Arg27 is the residue to notice first on this target. It sits in a loop, carries a positive charge, and has neighbours of very different character: acidic Glu48, greasy Val51 and Val117, and a polar stretch from Gln89 to Gln92. A good partner has to satisfy all of them at once. The target is a RES domain-containing protein from Bacteroidota, and the binder is a nanobody whose three variable loops, CDR1 to CDR3, do most of the touching. Every structure and every outcome here is computed, not measured, so any of them may be mistaken.

Target sequence: MDVFRIVQQEIRTRDLSGTGAFKVGGRWNSRGVYMLYTSGNSSLALLENLVHFDRFSVPDKLFLMTLELSDKAPLLLIKDTDYPDHWLQTDQTANRRLGDGWMHANRHLGIRVRSAVNPTDYNYLLNPLFAGFAELVTIKKVTALDLDNRLKGA

Starting nanobody: QVQLVESGGGLVQAGGSLRLSCGASGTTFIFIIMGWYRQASGKQRELVASITILGFTDYADSVKGRFTISRDNAKNTVYLQMNSLKPEDTAVYYCKADRGSLEKLVDYWGQGTQVTVSS

In silico complex, binder last:
Amino acid sequence: MDVFRIVQQEIRTRDLSGTGAFKVGGRWNSRGVYMLYTSGNSSLALLENLVHFDRFSVPDKLFLMTLELSDKAPLLLIKDTDYPDHWLQTDQTANRRLGDGWMHANRHLGIRVRSAVNPTDYNYLLNPLFAGFAELVTIKKVTALDLDNRLKGA
Amino acid sequence: QVQLVESGGGLVQAGGSLRLSCGASGTTFIFIIMGWYRQASGKQRELVASITILGFTDYADSVKGRFTISRDNAKNTVYLQMNSLKPEDTAVYYCKADRGSLEKLVDYWGQGTQVTVSS
Repeated sequence: MDVFRIVQQEIRTRDLSGTGAFKVGGRWNSRGVYMLYTSGNSSLALLENLVHFDRFSVPDKLFLMTLELSDKAPLLLIKDTDYPDHWLQTDQTANRRLGDGWMHANRHLGIRVRSAVNPTDYNYLLNPLFAGFAELVTIKKVTALDLDNRLKGA
Repeated sequence: QVQLVESGGGLVQAGGSLRLSCGASGTTFIFIIMGWYRQASGKQRELVASITILGFTDYADSVKGRFTISRDNAKNTVYLQMNSLKPEDTAVYYCKADRGSLEKLVDYWGQGTQVTVSS
């Protein structure tokens, strides 16, 4: 199956390490935990990026990474009953505790969770430290995206 | 610098209503999730309500059915309509909002507004 990731710099299109999330912390990981954030479709990947741009820092180009996950990749699909209470809030403490647990347990290549931006759609949280990651995840292609001027503030 | 500014707090009798507003200044982006938290004297800050950029809402059980959260994305403003107020709703109410990518979240807090519900 294909999953999608957008990066703002061409040099980052080869980086599957989850170092950005490790350094800062995301919705599902604390600082110090590796996690590679991907989306279940390219439109969601774009939406996840567009909602975050300051108009003064919108890049001229984005780079869409298409990643192929092997059919053998173990994935955990989180059921609606297994989300933390109030997981759609600005306090990510419960979400991060759960995501850190998934990565530390290291039982799956990836975890499917609903998007906070569009909860009718899914993101895939990949574990770069999963055994055989390099054999299970292939960079299928990289597509440069030229953003329409209506999406830029300059 | 991004600033969140709450307004609409005050003193009200039990059973009354208040509408809180929180506006953002110093920003050209739209927040992903906006929400309200409250802190009563001597207690921990707790979630009251949250709303996503697409309008999906969540409420603490203690306010469900009485409070309504809404947002105006064009104004980067979040509202909390508080009906059927009880003395236990007395607290400082804080606006909170986040932005950034899934892997690089940044959040902002407002200064708080006092809501006092007399019996």

Residues are numbered sequentially along each chain. The starting nanobody is the first parent sequence; an edited version replaces it only when the modelled interface improves.

Problem: Ile33 of the binder, in CDR1, rests its greasy side chain against the target's Gln89 and Thr90. The edit is Ile33Gly, which leaves almost no side chain. Does the loop still hold?

Solution: The modelled interface deteriorates, and the parent sequence stays. Gly33 has no steady contact with the target, and the binder's Ile32 and Tyr37 lose contacts too. The likely reason is simple: glycine has no side chain to cover this surface.

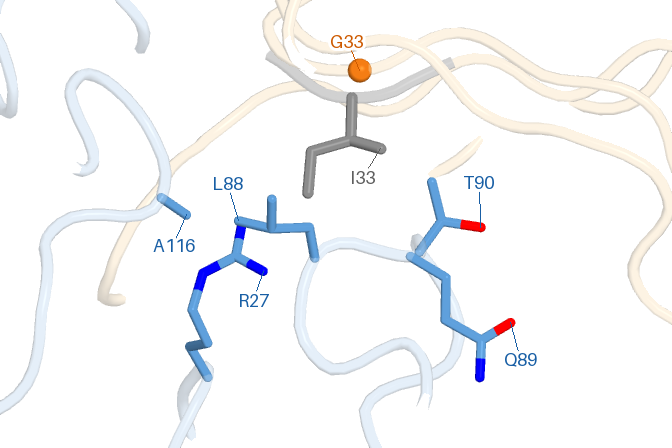
Ile33Gly, with the old side chain in gray, the new one in orange and the target's Arg27, Leu88, Gln89, Thr90 and Ala116 in blue. In every panel, a dashed line is a polar contact in that particular model; the text counts only contacts that most of the models share.

Problem: Thr28, also in CDR1, hydrogen-bonds to the target's Asp54 and leans on its Phe56. The edit is Thr28Arg, long and positively charged. What does an arginine do beside an aspartate?

Solution: Very little, by this prediction: the modelled interface holds level, and the parent sequence is kept. Arg28 still lies against Phe56, but the hydrogen bond to Asp54 is gone. Perhaps the favourable charge makes up for the lost bond, though no contact shows it doing so.

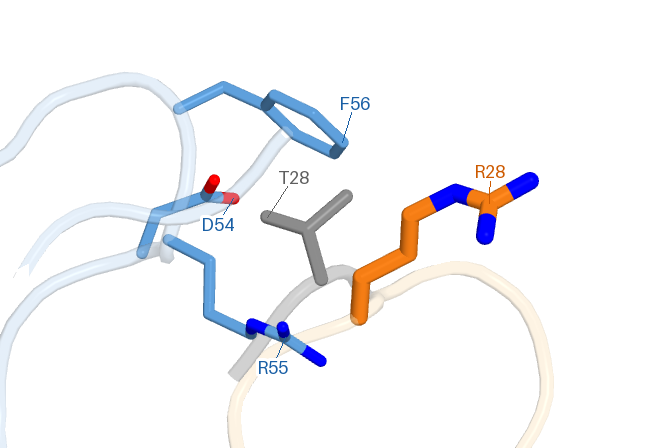
Thr28Arg beside the target's Asp54, Arg55 and Phe56.

Problem: Two edits arrive together, Ile32Arg/Leu105Phe. Ile32 in CDR1 touches the target's Val51, while Leu105 in CDR3 covers Gly26, Arg27 and Gln92. Can a new charge and a larger ring both fit?

Solution: The modelled interface deteriorates, so the parent sequence is unchanged. Arg32 gains a salt bridge with the target's Glu48 and still reaches Val51, yet Phe105 keeps only Gln92. The ring may be too bulky for the spot leucine fills, but the pair can't be separated.

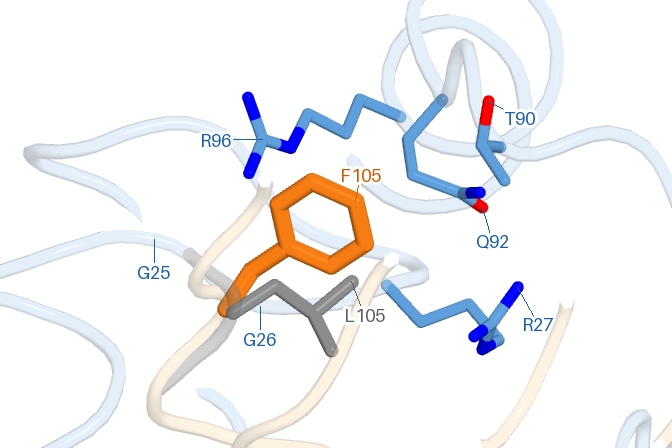
Leu105Phe with the target's Gly25, Gly26, Arg27, Thr90, Gln92 and Arg96.

Problem: Leu105 is edited again, this time alone, as Leu105Asp. The leucine touches the target's Gly26, Arg27 and Gln92. With a positive arginine so close, is an acid a good exchange?

Solution: The modelled interface deteriorates sharply, and the parent sequence remains. The model doesn't settle on a placement for Asp105, so there are no new contacts to read. Nearby positive charge apparently doesn't repay the loss of a greasy side chain here.

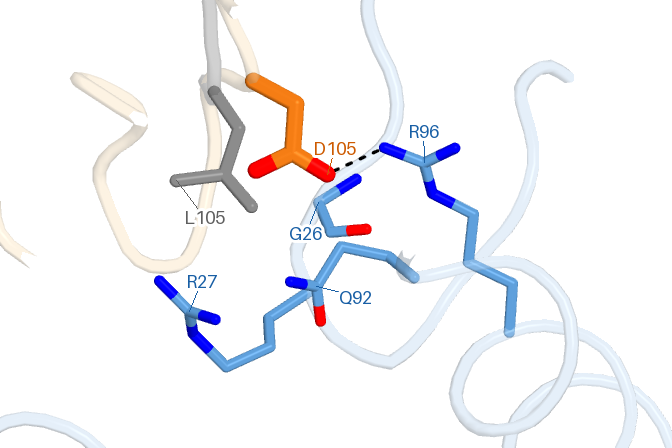
Leu105Asp near the target's Gly26, Arg27, Gln92 and Arg96.

Problem: The next round moves to CDR2 with Leu54Phe/Asp58His. Leu54 nestles against the target's Val117 and Asn118; Asp58 hydrogen-bonds to His86 and lies against it. What happens when both become rings?

Solution: There is a large drop: the modelled interface deteriorates, and neither edit is carried forward. Neither new residue has a trustworthy position. Greater bulk at 54, or the loss of the acid facing His86, could be to blame, and this round can't say which.

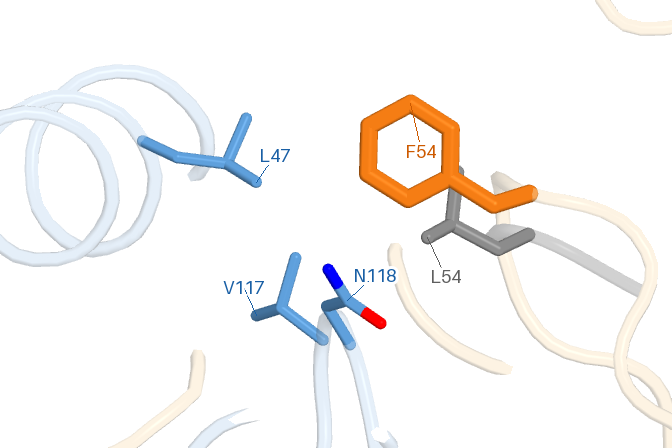
Leu54Phe with the target's Leu47, Val117 and Asn118.

Problem: Ser50 in CDR2 uses its side chain to hydrogen-bond to the backbone of the target's Leu88, and it also touches Gln89. The edit is Ser50Ala, nearly the same size but without the hydroxyl. How much is one hydroxyl worth?

Solution: Enough to notice. The modelled interface deteriorates, leaving the parent sequence in place. Ala50 still touches Gln89 but can't make the bond to Leu88, which is the probable cost. In CDR3, Glu103 also loses a salt bridge with the target's Arg12.

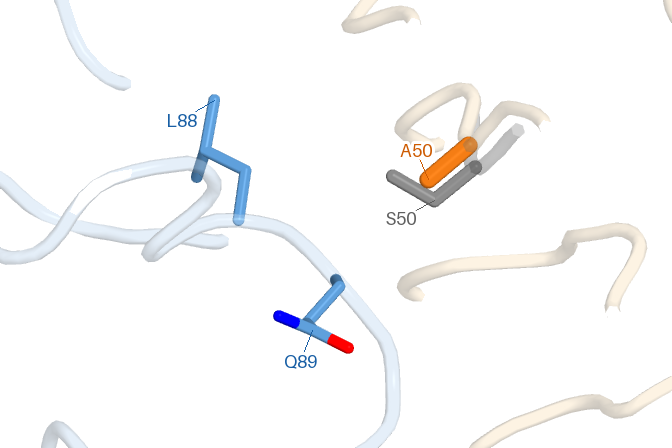
Ser50Ala beside the target's Leu88 and Gln89.

Problem: CDR3 now takes Lys96Leu/Asp98Ser. Lys96 lies along the target's Thr90, and Asp98 forms a salt bridge with Arg27. Does the loop need these charges?

Solution: With both removed, the modelled interface deteriorates, and the parent sequence stands. Leu96 and Ser98 both touch Thr90, but the salt bridge is gone, and the binder's Tyr37 and Ser50 lose hydrogen bonds. Losing polar contacts is a fair explanation, though the blame can't be divided between the edits.

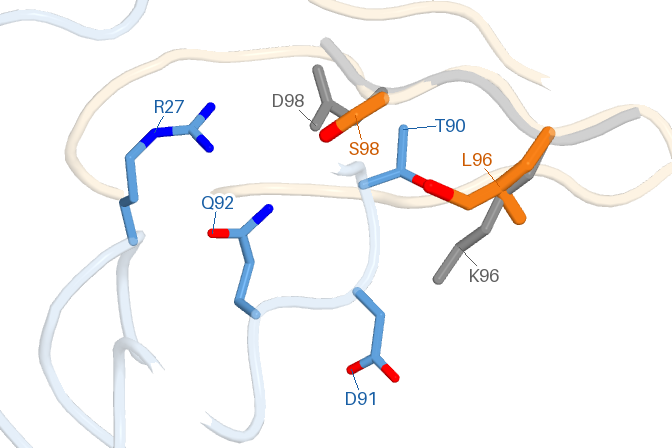
Lys96Leu/Asp98Ser with the target's Arg27, Thr90, Asp91 and Gln92.

Problem: Leu54 returns by itself as Leu54Pro. The leucine sits on the target's Val117 and Asn118. Proline is also nonpolar, so is that enough?

Solution: Not according to the model. The modelled interface deteriorates severely, and Leu54 stays in the parent sequence. Pro54 has no reliable placement. Proline's rigid ring restricts the backbone, which may prevent the loop from keeping its shape.

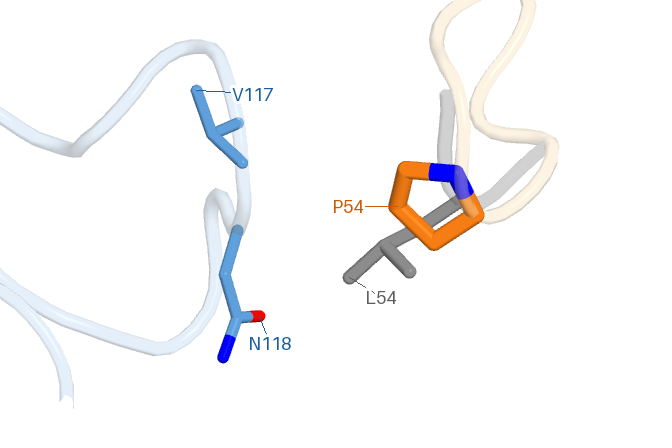
Leu54Pro facing the target's Val117 and Asn118.

Problem: This round pairs Ile32Asn/Leu102Phe. Ile32 touches the target's Val51. Leu102, in CDR3, shares a backbone-to-backbone hydrogen bond with Arg27 and covers Arg27, Tyr37 and Glu48 of the target. Does a polar group in one place and a ring in the other upset the balance?

Solution: The modelled interface neither gains nor slips, and the parent sequence is retained. Asn32 makes only faint contact with the target. Phe102 keeps the backbone bond and reaches the target's Asn123. Contacts appear and vanish elsewhere, so gains and losses may cancel.

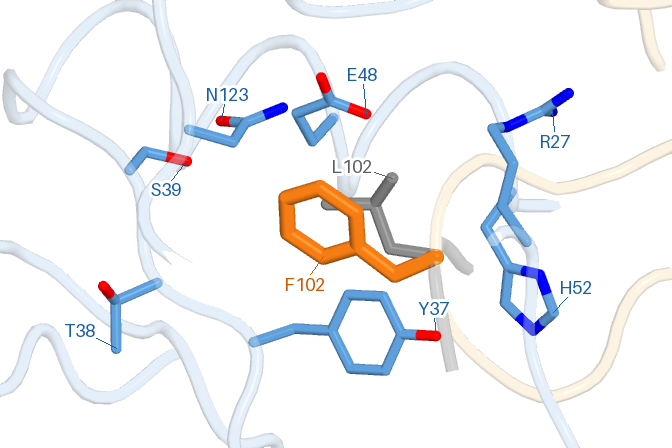
Leu102Phe among the target's Arg27, Tyr37, Thr38, Ser39, Glu48, His52 and Asn123.

Problem: Back in CDR2, the edits are Ser50Glu/Leu54Val. Ser50 bonds to the backbone of the target's Leu88 and touches Gln89; Leu54 covers Val117 and Asn118. Can position 50 take a long acid while 54 gets shorter?

Solution: The modelled interface deteriorates by a wide margin, and the parent sequence is unaltered. Neither Glu50 nor Val54 settles into a dependable pose. A larger, charged side chain at 50 is a plausible problem, but the shorter one at 54 may contribute.

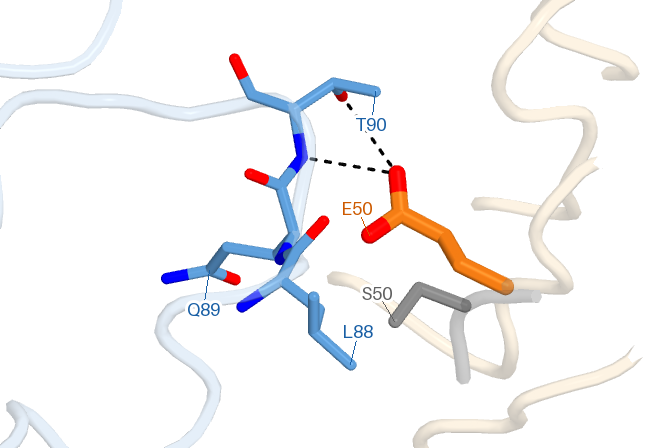
Ser50Glu near the target's Leu88, Gln89 and Thr90.

Problem: Asp98 in CDR3 holds the target's Arg27 through a salt bridge. The edit is Asp98Asn, which keeps the size and drops the charge. Is giving up a salt bridge a mistake?

Solution: Here the modelled interface improves, and Asp98Asn joins the parent sequence. Asn98 lies against the target's Thr90 instead. Ser101 picks up a backbone hydrogen bond to Arg27 and a side-chain bond to Glu48, while Ser50 loses its bond to Leu88. A neutral amide may simply suit the polar Thr90 better than an acid does.

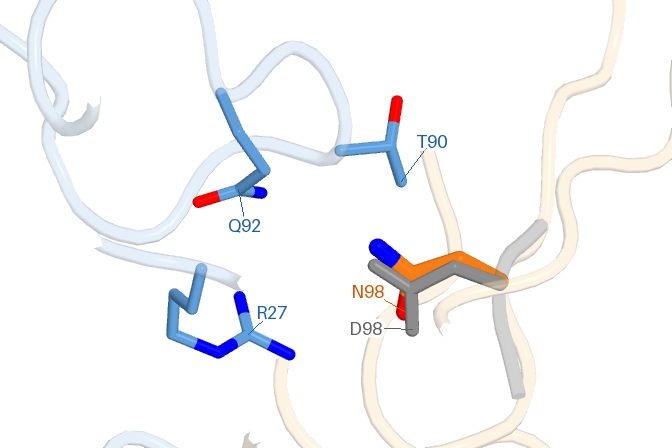
Asp98Asn with the target's Arg27, Thr90 and Gln92.

Problem: The new parent sequence receives Thr27Asp/Ala97Lys. The binder's Thr27, in CDR1, has no steady contact with the target, and Ala97, in CDR3, only grazes Thr90. Are quiet positions safe to charge?

Solution: Apparently not as a pair: the modelled interface deteriorates heavily, and both edits are dropped. The two residues touch the target no more than before, but Ser101 loses its bonds to the target's Arg27 and Glu48. The contacts don't explain why the fall is so large.

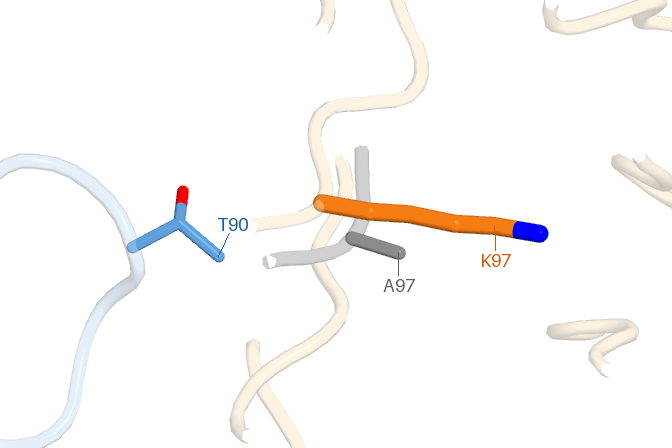
Ala97Lys beside the target's Thr90.

Problem: Ile33 now covers the target's Leu88, Gln89 and Thr90, and Asp58 still hydrogen-bonds to His86. The edits are Ile33Tyr/Asp58Gln. Might a bigger ring and a neutral amide do the same jobs?

Solution: The modelled interface deteriorates greatly, and the parent sequence carries on as it was. Neither residue has a position the model can stand behind. Tyrosine's extra size may crowd the site, but the glutamine could matter as much.

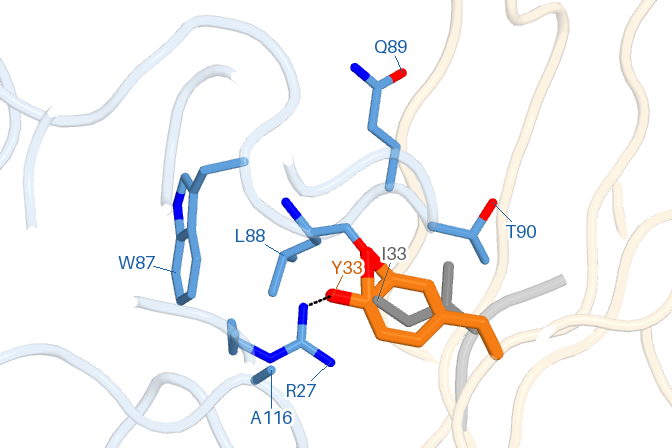
Ile33Tyr with the target's Arg27, Trp87, Leu88, Gln89, Thr90 and Ala116.

Problem: Leu105 touches the target's Arg27 and Gln92 in the current parent sequence. The edit is Leu105Ile, equally greasy and equally large but branched differently. Can so small a change register?

Solution: It does: the modelled interface improves, and Ile105 is carried forward. It lies against the target's Gly26 and Arg27, letting go of Gln92. The isoleucine probably fits this surface better while staying nonpolar.

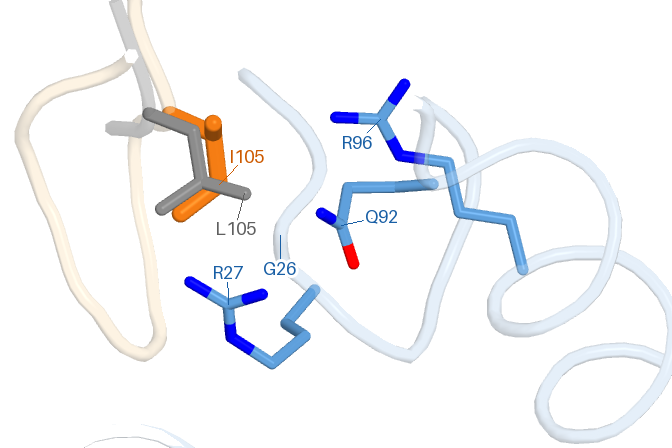
Leu105Ile with the target's Gly26, Arg27, Gln92 and Arg96.

Problem: Ser101 in CDR3 makes backbone hydrogen bonds to the target's Arg27 and His52, and its side chain bonds to Glu48. The edit is Ser101Val. Would a greasy side chain do well so near Val51 and Val117?

Solution: The modelled interface deteriorates drastically, so Ser101 remains in the parent sequence. Val101 does reach Val117 and keeps the backbone bond to Arg27, but the bonds to His52 and Glu48 disappear. Valine has no hydroxyl to offer Glu48, a likely part of the cost.

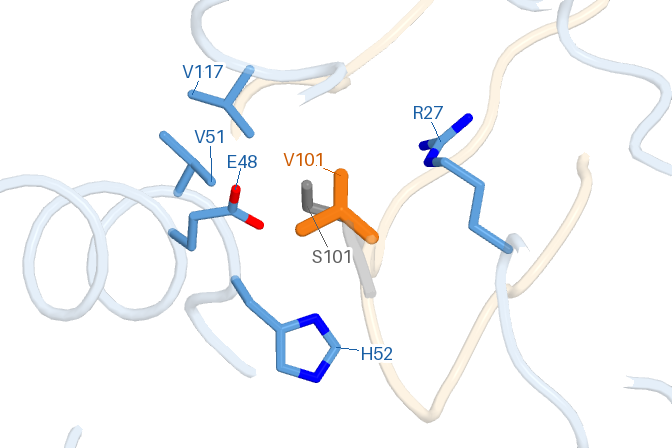
Ser101Val among the target's Arg27, Glu48, Val51, His52 and Val117.

Problem: Asn98 now hydrogen-bonds through its side chain to the backbone of the target's Thr90. The edit is Asn98Thr, another neutral, polar residue. Is being polar sufficient?

Solution: The modelled interface deteriorates, and Asn98 is kept. Thr98 still touches Thr90 but makes no hydrogen bond there, even though the binder's Tyr37 gains one to the same backbone. The shorter side chain may not replace what the amide does.

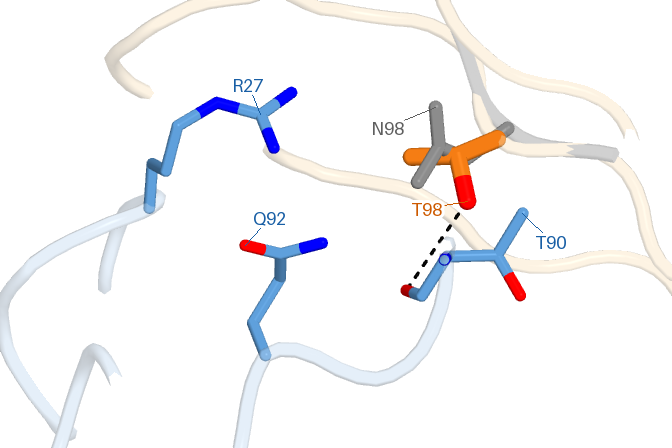
Asn98Thr with the target's Arg27, Thr90 and Gln92.

Problem: Asp58Thr/Arg99Lys comes next. Asp58 hydrogen-bonds to the target's His86 and lies against it; Arg99, in CDR3, bonds to the backbone of His52. What does trading both for milder relatives do?

Solution: The modelled interface improves, and both edits enter the parent sequence. Thr58 keeps the hydrogen bond and the contact with His86, while Lys99 only skims His52. Thr28 also gains a backbone bond to the target's Arg55. A small polar residue evidently can serve His86, but the gain belongs to the pair.

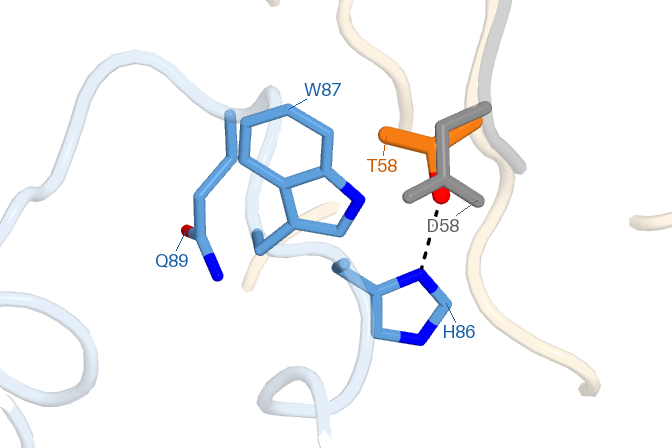
Asp58Thr with the target's His86, Trp87 and Gln89.

Problem: The edits are Ile33Glu/Leu54Pro. Ile33 covers the target's Leu88, Gln89 and Thr90; Leu54 covers Val117 and Asn118. Can an acid and a proline stand in for two greasy residues?

Solution: The modelled interface deteriorates very badly, and the parent sequence holds. Neither replacement has a believable placement. Leu54Pro did comparable harm alone, so the glutamate's share is unknown, although a charge where isoleucine rested is unlikely to help.

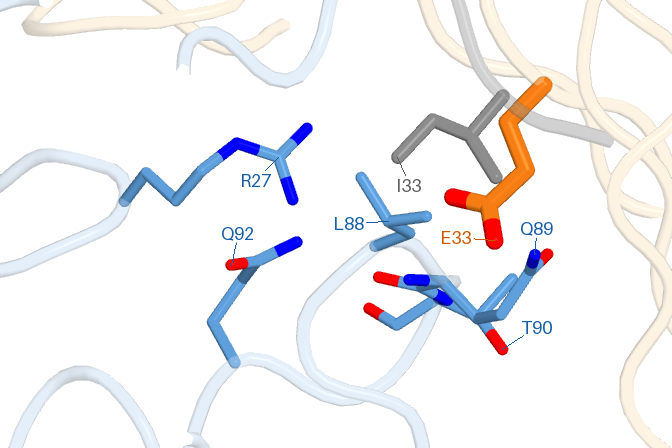
Ile33Glu near the target's Arg27, Leu88, Gln89, Thr90 and Gln92.

The overall best design carries Asp58Thr, Asp98Asn, Arg99Lys and Leu105Ile, and its modelled interface is far better than the starting one.

Best nanobody: QVQLVESGGGLVQAGGSLRLSCGASGTTFIFIIMGWYRQASGKQRELVASITILGFTTYADSVKGRFTISRDNAKNTVYLQMNSLKPEDTAVYYCKANKGSLEKIVDYWGQGTQVTVSS

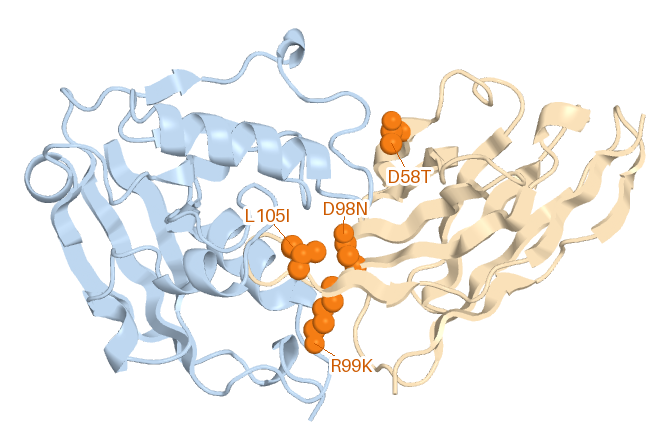
The whole final complex, with the target in pale blue, the binder in pale orange and the side chains that differ from the start as orange spheres.

What does this target want from a binder? The predictions favor greasy, well-fitted side chains at three places. Position 33 wants isoleucine over Leu88 to Thr90: glycine is worse alone, and tyrosine and glutamate fail in pairs. Position 54 wants leucine against Val117 and Asn118: proline fails alone, and phenylalanine and valine fail in company. Position 105 favors isoleucine over leucine beside Arg27, and rejects aspartate.

Between these, the predictions favor small or neutral polar groups. Asparagine at 98 suits Thr90 better than aspartate or threonine, so a salt bridge to Arg27 isn't essential. Serine at 101 serves Glu48 and shouldn't become valine. Serine at 50 is better than alanine, although its bond to Leu88 is absent from the best model, so the reason is less certain. Threonine at 58 keeps hold of His86, but its benefit was seen only together with Lys99.

Position 28 tolerates arginine, and asparagine at 32 with phenylalanine at 102 changes little. Avoid proline at 54 and acid at 105, and be wary of adding charge at 27 and 97 together, even where contact with the target is slight.